# Designing a minibinder for a Methanomicrobia protein

The target is a transposase-like Mu C-terminal domain-containing protein from Methanomicrobia, possibly just one domain of it. The site spans several strands, with neighboring helices and loops.

Target sequence: MLPSILKHRKFIKNYEVKRFRVAGDSSEIVIAVEFVDGSMLYARDYTFGKERKYSYHWQKGDELLIRWDNAPHWKQLQTYPHHKHISSEKNIQESKEHNLDAIMNFIVKKLGKRTH

Starting binder, a helical design of 70 residues: SYMLELYRMFLNNLKNDPEVSPEEYEKYKRFVEAAEAGDESEDFSSLSPEAQKKFRAFAAVVRRMFGLSQ

Predicted complex (target, then binder):
Amino acid sequence: MLPSILKHRKFIKNYEVKRFRVAGDSSEIVIAVEFVDGSMLYARDYTFGKERKYSYHWQKGDELLIRWDNAPHWKQLQTYPHHKHISSEKNIQESKEHNLDAIMNFIVKKLGKRTH
Amino acid sequence: SYMLELYRMFLNNLKNDPEVSPEEYEKYKRFVEAAEAGDESEDFSSLSPEAQKKFRAFAAVVRRMFGLSQ
């Protein structure tokens, strides 16, 4: 089921599947989502056998808002390897959002608070 | 509906896929348009076996990306 797109349709202006590849036990998908405020989410999600790697980049114009990823760099975080970069690459925080559904819910909640 | 949105996403993917011929794209587009209109004369099983396999792989990846456990 695609609950995030259907549930949040009023916040989504458009989306595009930029890339989809499957080879053996590996897959790659890239989806771009344009929100009604003009911000963009570039959701990149990879599998390599049992391993999953993702990078979700939320931006407005050229400005990074948040990037969610699971690169294994910050072992001290309780959500390791999951983390997010807020407003800059240097500002690293724990992330409870680990997939497109959770990340879309987070973004829409932020948009609802800021569109008044 | 959920399945219709999944078909629309797949059509969007095929539009950007350089390995998909214009003929294959148009076959799928007609299927999606028929599904949108409630016209059952176009059936998923009439698509090539390769197209059906590609759709199933796409659906599995999208399901996982949205955190669906199936």
């Amino acid at each position: 089921m695609l609950p995030s797109i259907l549930k949040h349709r009023k916040f989504i202006k458009n989306y595009e599947v930029k890339r989809f590849r499957v080879a053996g036990d590996s897959s790659e998908i890239v989806i771009a989502v344009e929100f009604v405020d003009g911000s963009m989410l570039y959701a990149r999600d990879y599998t390599f056998g049992k391993e999953r790697k993702y990078s979700y980049h939320w931006q407005k114009g050229d400005e990074l808002l948040i990037r969610w990823d699971n690169a294994p760099h910050w072992k001290q975080l309780q959500t390791y390897p999951h983390h997010k970069h807020i407003s800059s690459e240097k500002n690293i925080q724990e992330s409870k959002e680990h997939n497109l559904d959770a990340i879309m819910n987070f973004i829409v909640k932020k948009l609802g608070k800021r569109t008044h | 509906s959920y399945m219709l949105e999944l078909y629309r996403m797949f059509l969007n993917n095929l539009k950007n896929d350089p390995e998909v011929s214009p003929e294959e794209y148009e076959k799928y587009k007609r299927f999606v348009e028929a599904a949108e209109a409630g016209d059952e004369s176009e059936d998923f099983s009439s698509l090539s076996p390769e197209a059906q396999k590609k759709f199933r792989a796409f659906a599995a990846v999208v399901r996982r990306m949205f955190g669906l456990s199936q």

Every structure and binding outcome here is a computer prediction, not a measurement. Mutations are always in the binder, and each candidate is made from the running best, initially the starting design, and compared with it.

## Candidate 1

Binder E5 packs against target L2, I5 and L6, forms a salt bridge with R9 and hydrogen-bonds to Y15. Binder R64 hydrogen-bonds to target S27, and binder L68 rests on target M1. How does E5→F/R64→Y/L68→I fare?

The calculation strongly disfavors it and finds no reliable pose. Phenylalanine cannot make glutamate's polar interactions, which may contribute.

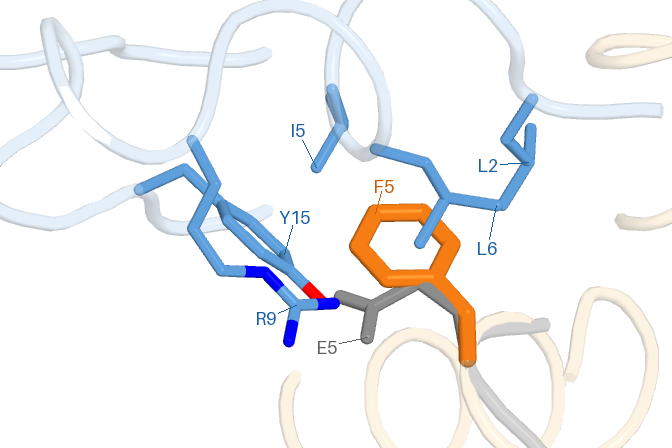
E5→F, overlaid on the earlier pose near target L2, R9 and Y15, with the old side chain gray, the new one orange and target residues blue. Throughout, dashed lines are the polar contacts of just the one model drawn; only those that persist from model to model count as bonds in the text.

## Candidate 2

Binder L6 touches target L2, binder M9 lies against target L2, I5 and Y15, and binder K54 grazes target F20. What does L6→M/M9→D/K54→G do?

It gives a far poorer predicted binder, with uncertain placement. Aspartate puts a charge among hydrophobic groups, and glycine may loosen the binder's third helix.

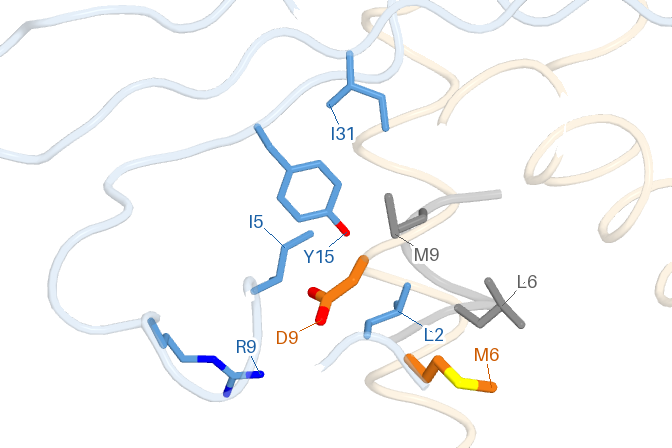
M9→D and L6→M, overlaid on the earlier pose near target L2, I5 and Y15.

## Candidate 3

Binder Y2 packs against target M1 and L2 and hydrogen-bonds to M1's backbone. Binder N12 touches target E16 and hydrogen-bonds to V17's backbone, while binder G67 brushes target N99. What follows from Y2→E/N12→S/G67→R?

Predicted binding is about unchanged, and the mutations are not kept. Binder E2 retains only packing with target M1, and serine preserves the backbone hydrogen bond. Binder L68 gains target R52 and N99, perhaps offsetting the losses.

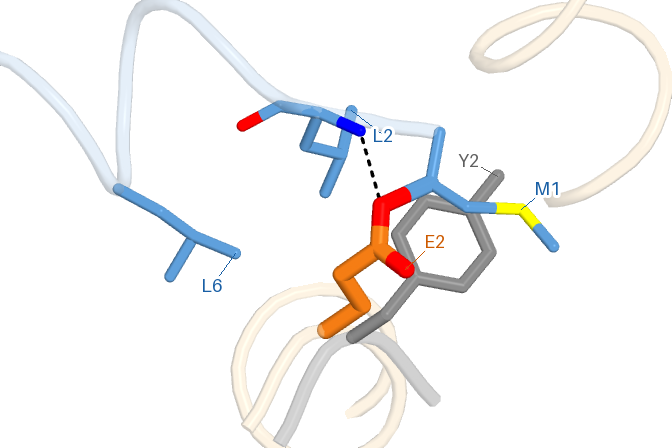
Y2→E beside target M1, L2 and L6.

## Candidate 4

Binder E5 contacts the target's first helix and Y15, and binder N16 hydrogen-bonds to target E16 and V17's backbone. Binder F66 sits among target L2, S4, I5, L100 and D101. How is E5→M/N16→D/F66→Y judged?

It is heavily disfavored by the calculation, and no dependable pose emerges. Aspartate could repel target E16 and, unlike asparagine, has no side-chain hydrogen to donate.

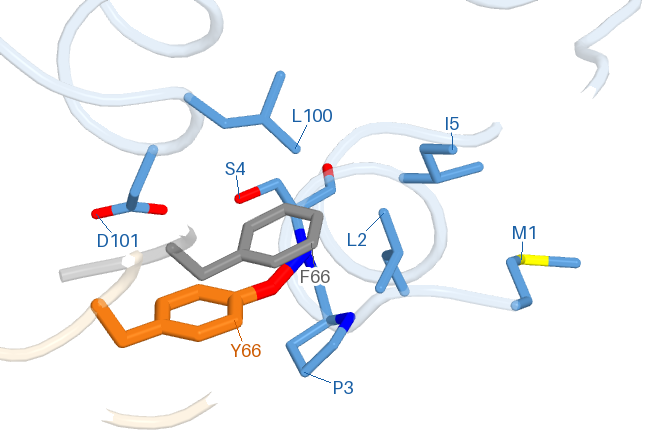
F66→Y among target L2, I5, L100 and D101.

## Candidate 5

Binder M9 touches target L2, I5 and Y15, and binder N12 meets target E16 and V17. Binder M65 nestles among target I29, I31, A43, D45 and L100, with a backbone hydrogen bond to L100. What about M9→Y/N12→M/M65→K?

This is a poorer predicted binder, without a trustworthy pose. Even with target D45 nearby, lysine's charge may suit this largely hydrophobic pocket badly.

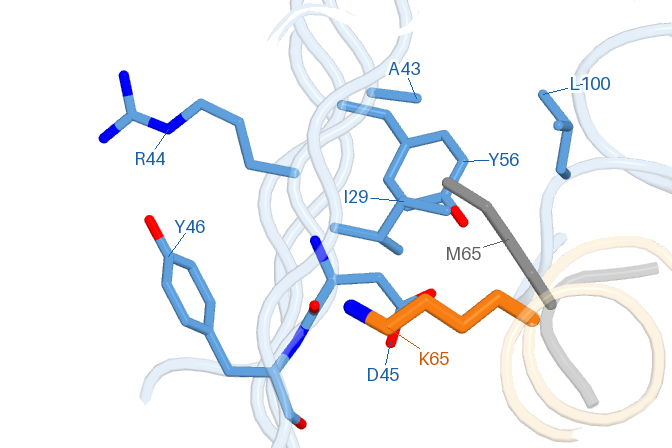
M65→K, overlaid on the earlier pose near target I29, A43, D45 and L100.

## Candidate 6

Binder Y2 contacts target M1 and L2, binder G67 skims target N99, and binder L68 leans on target M1. Where does Y2→E/G67→R/L68→A lead?

It is a far better predicted binder and becomes the running best. Binder A68 packs against target R52 and makes a backbone hydrogen bond to N99. Binder Q70's backbone bonds to target R52, binder E2, R63 and R67 touch target M1, and the salt bridge to target R9 disappears.

A small residue at 68 may help the binder's tail settle. Candidate 3 points that way, but it also differs at position 12, so alanine's effect is not isolated.

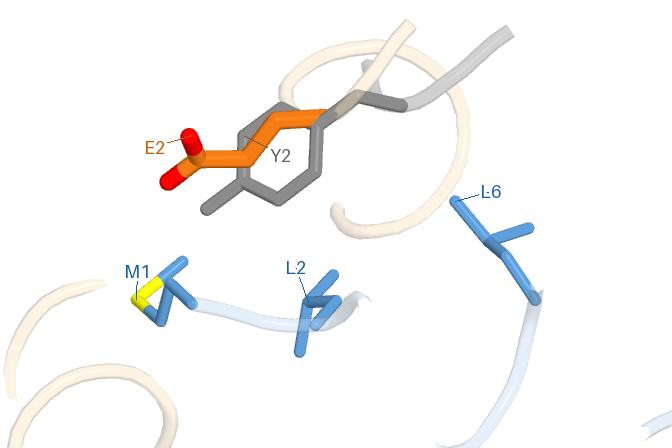
Y2→E beside target M1, L2 and L6.

## Candidate 7

Binder E5 now touches target L2 and L6 and hydrogen-bonds to Y15. Binder R63 meets target M1, and binder A68 meets target R52 and N99. What is the effect of E5→R/R63→L/A68→I?

The calculation disfavors it sharply and cannot place it with confidence. Arginine may be repelled by target R9, and branched isoleucine may crowd the tail.

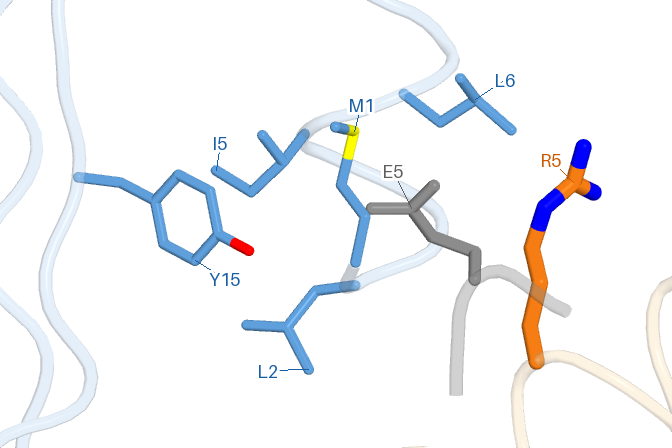
E5→R near target L2, L6 and Y15.

## Candidate 8

Binder E2 and R63 both pack against target M1. How does E2→N/R63→D compare?

It is a much poorer predicted binder, with no reliable pose. Both side chains shorten and one reverses charge, but the modest contacts they made hardly explain so large a drop.

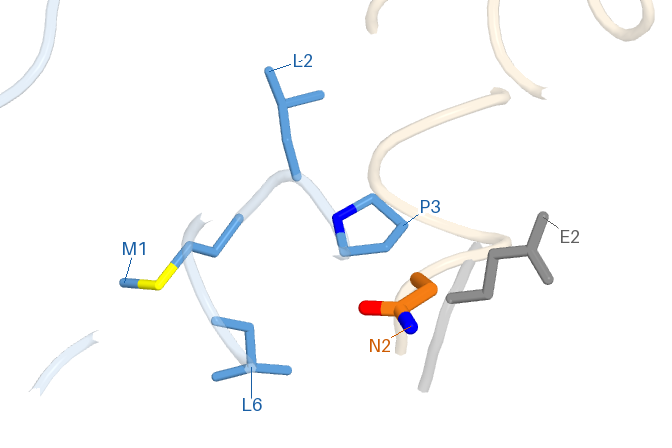
E2→N near target M1, L2 and P3.

## Candidate 9

Binder E2 touches target M1, binder A57 grazes target F20 and V22, and binder V61 packs against target F20 and I29. What comes of E2→R/A57→I/V61→I?

The calculation disfavors it. Binder I57 packs against target F20 and V22, but binder I61 loses F20, and several contacts with the target's first helix vanish. The added bulk may shift the binder rather than tighten its fit.

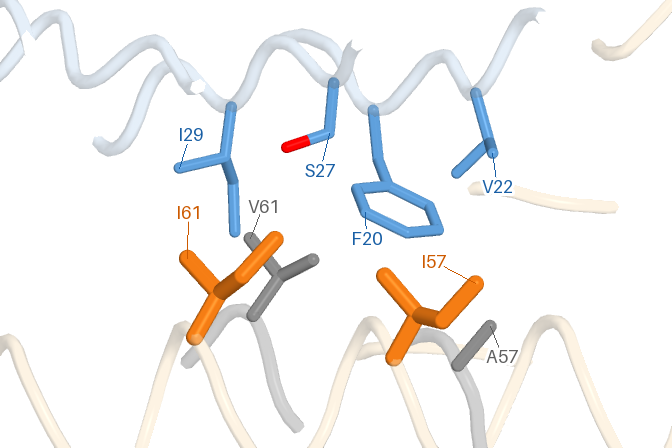
V61→I and A57→I beside target F20, V22 and I29.

## Candidate 10

Binder N12 touches target E16 and hydrogen-bonds to V17's backbone, while binder N13 lies against target V17 and F20. How does N12→S/N13→A do?

It is favored by the calculation, and both mutations join the running best. Serine keeps the hydrogen bond, both new residues pack against target V17, and binder N16 gains target K18. Smaller side chains probably let the binder's first helix sit closer to this strand.

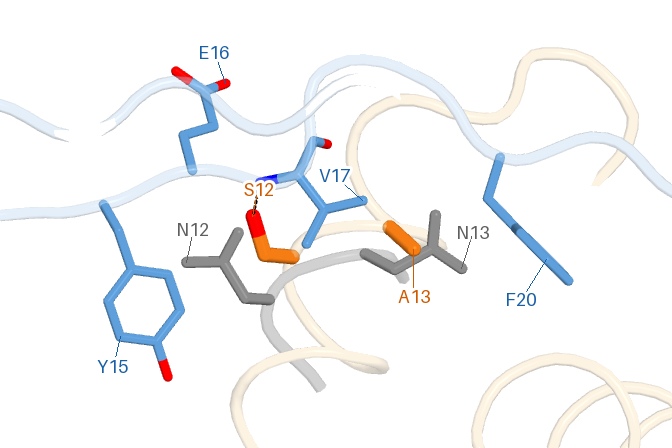
N12→S and N13→A beside target E16, V17 and F20.

## Candidate 11

Binder R8 brushes target Y15, binder A57 brushes target F20 and V22, and binder F66 packs against target L2, I5, L100 and D101. What happens with R8→F/A57→D/F66→I?

The result is a better predicted binder and the new running best. Binder F8 and D57 remain peripheral, and I66 keeps only target L100. Binder E2 loses target M1, and binder E5 loses target Y15. These thinner contacts do not explain the gain.

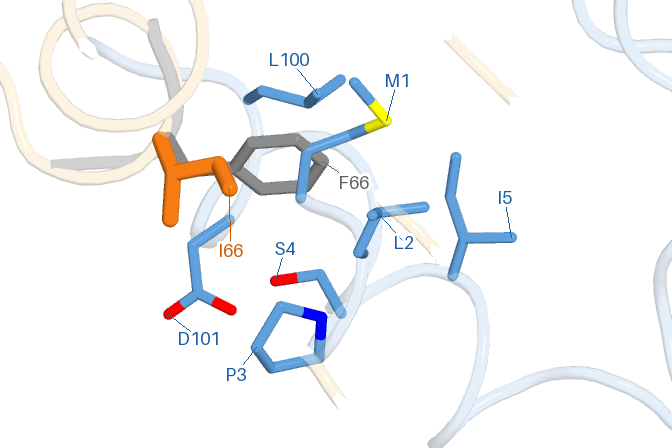
F66→I near target L2, I5, L100 and D101.

## Candidate 12

Binder L6 now has no lasting target contact. Binder S12 packs against target V17 and hydrogen-bonds to its backbone. What does L6→I/S12→A bring?

It is a far poorer predicted binder. Alanine still touches target V17 but has no hydroxyl for the hydrogen bond, and binder N16, K54 and F58 each lose packing. That bond may hold the helix in register, although I6, which just grazes target P3, could also be responsible.

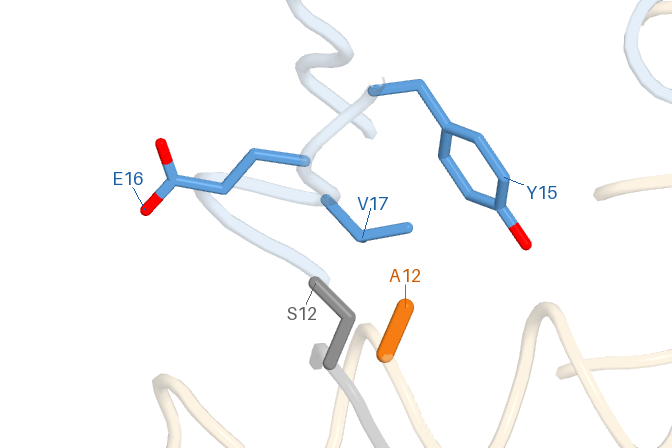
S12→A beside target Y15, E16 and V17.

## Candidate 13

Binder K54 packs against target F20. Binder M65 fills the pocket between target I29 and L100, now also touching Y56. How is K54→I/M65→L received?

The calculation strongly disfavors it, leaving the pose uncertain. Leucine is hydrophobic too, but its shorter, branched side chain may not reach where flexible methionine does. The change at 54 may also matter.

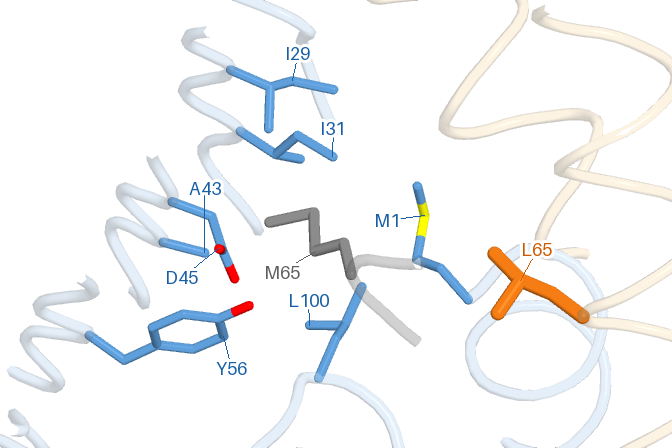
M65→L, overlaid on the earlier pose near target I29, I31, Y56 and L100.

## Candidate 14

Binder L6 makes no steady target contact, and binder V61 rests on target F20 and I29. What results from L6→V/V61→I?

It is a poorer predicted binder. Binder I61 keeps both partners and adds target S27, while binder V6 stays clear of the target, so lost contacts are not the explanation. Isoleucine may be too bulky here, or valine, a weaker helix former than leucine, may unsettle the first helix.

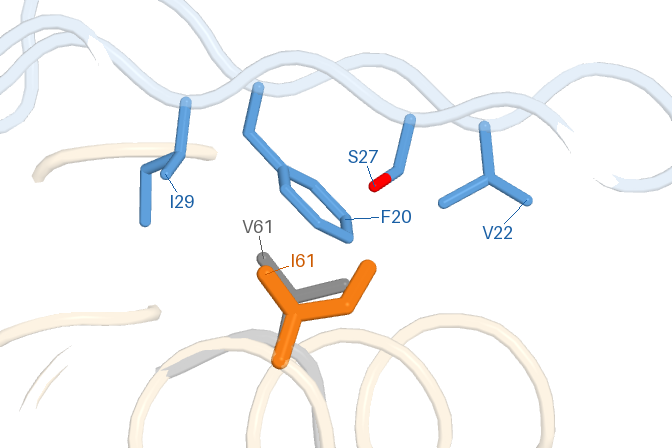
V61→I beside target F20, S27 and I29.

## Candidate 15

Binder E5 packs against target L6, and binder R67 lightly touches target N99. What does the calculation make of E5→D/R67→N?

It rates the two designs about equally, so the running best stands. Aspartate keeps the negative charge and the contact with target L6, and asparagine grazes target M1 and N99. Neither long side chain seems essential.

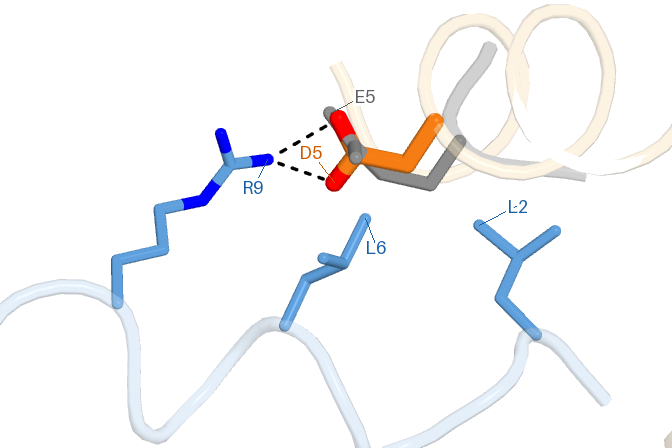
E5→D near target L2, L6 and R9.

## Candidate 16

Binder E2 has no persistent target contact, binder F58 packs against target V17 and F20, and binder M65 occupies its pocket. How does E2→Y/F58→L/M65→H turn out?

It is a much poorer predicted binder. Histidine makes no steady contact, binder L58 loses target V17, and binder A68 lets go of target R52 and N99. Binder Y2 gains target L2, P3 and L6, evidently too little to compensate. A rigid, polar ring probably fits the pocket poorly.

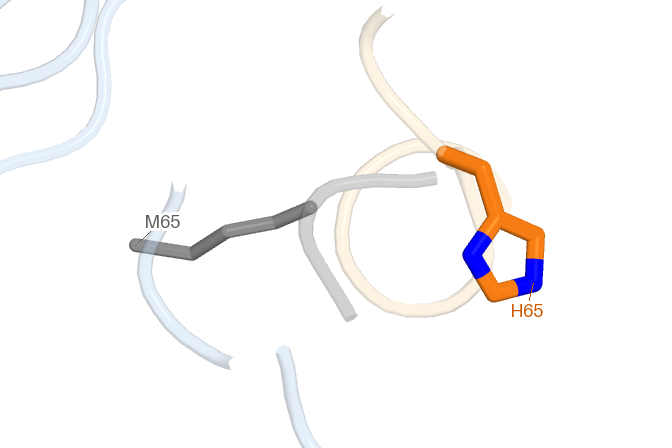
M65→H, with the old binder overlaid on the new pose and no target residue close enough to draw.

## Candidate 17

Binder V61 touches target F20 and I29, while binder A68 packs against target R52 and bonds through its backbone to N99. What is the verdict on V61→A/A68→L?

It is disfavored by the calculation. The tail gains backbone hydrogen bonds to target R52 and N99, but binder A61 no longer reaches target I29. A gap in the hydrophobic packing may outweigh the new bonds, or leucine may suit the tail less well.

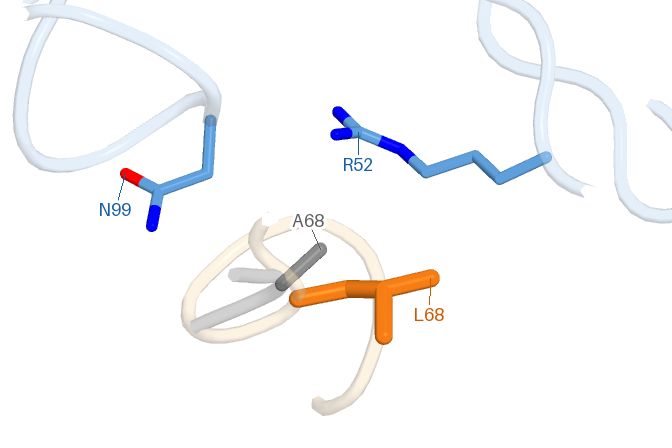
A68→L beside target R52 and N99.

## Candidate 18

Binder V62 skims target I29, close to where binder M65 enters its pocket. What follows from V62→R/M65→G?

Predicted binding is far poorer, and no credible pose is found. Glycine has no side chain to fill the pocket, and arginine brings a bulky charge to its hydrophobic rim.

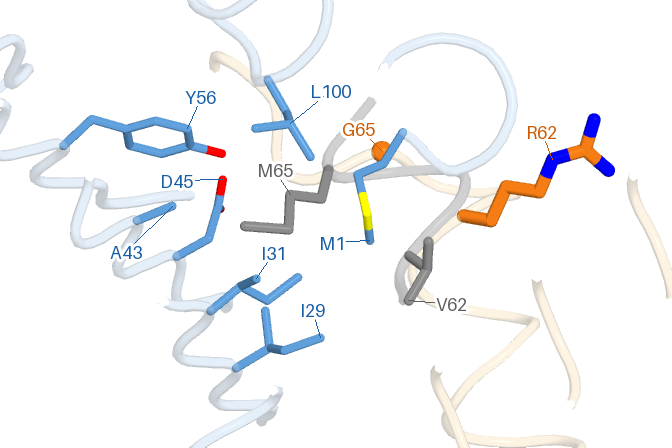
M65→G and V62→R, overlaid on the earlier pose near target I29, I31 and L100.

## Candidate 19

Binder S1 has no regular target contact, binder A13 sits against target V17, and binder M65 lies between target I29 and L100. How does S1→L/A13→F/M65→H fare?

The calculation heavily disfavors it and settles on no firm pose. Histidine again replaces the pocket's methionine, and phenylalanine may be too large for the space beside target V17.

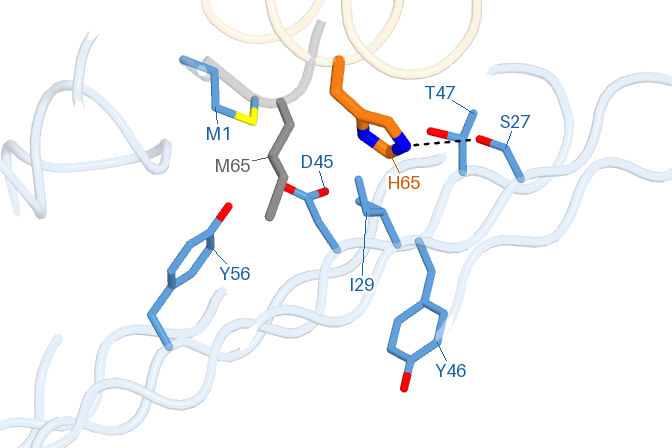
M65→H near target I29, D45 and Y56.

## The best design

Candidate 11 is the best overall, carrying Y2→E/R8→F/N12→S/N13→A/A57→D/F66→I/G67→R/L68→A. It is a far better predicted binder than the start, with a confidently modelled interface.

Final sequence: SEMLELYFMFLSALKNDPEVSPEEYEKYKRFVEAAEAGDESEDFSSLSPEAQKKFRDFAAVVRRMIRASQ

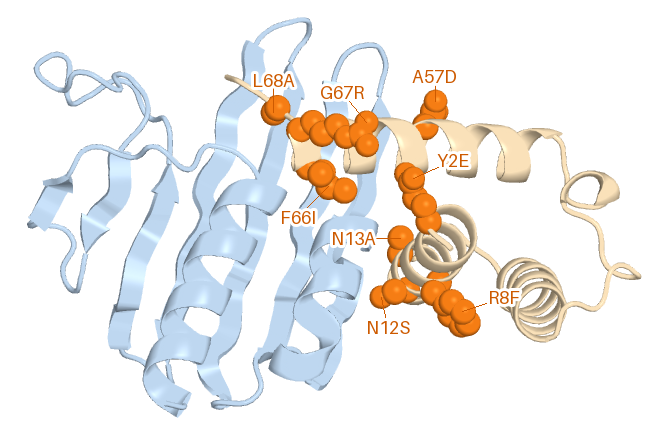
The final complex, with the target pale blue, the binder pale orange and side chains that differ from the start as orange spheres.

## What this target wants

Mutations always came in groups, so each position's role is an inference. The predictions favor methionine at binder position 65, in the pocket formed by target I29, I31, A43, D45, Y56 and L100. Every candidate with lysine, leucine, histidine or glycine there is disfavored. Around it, they favor binder F58 and V61 across target V17, F20 and I29, with binder K54 on target F20 and binder I66 on target L100. Candidates that enlarge or shrink position 61 are poorer predicted binders.

Along the target's E16 to K18 strand, the predictions favor a small hydrogen-bonding residue at binder position 12, alanine at 13 and asparagine at 16. They also favor methionine at 9 against target Y15, an acidic residue at 5, and alanine at 68 beside target R52 and N99.

The changes to avoid, by these predictions, are charges in the hydrophobic contacts, bulk at binder positions 13 and 68, and loss of the hydrogen bond from position 12. Extra contacts alone do not make a better predicted binder.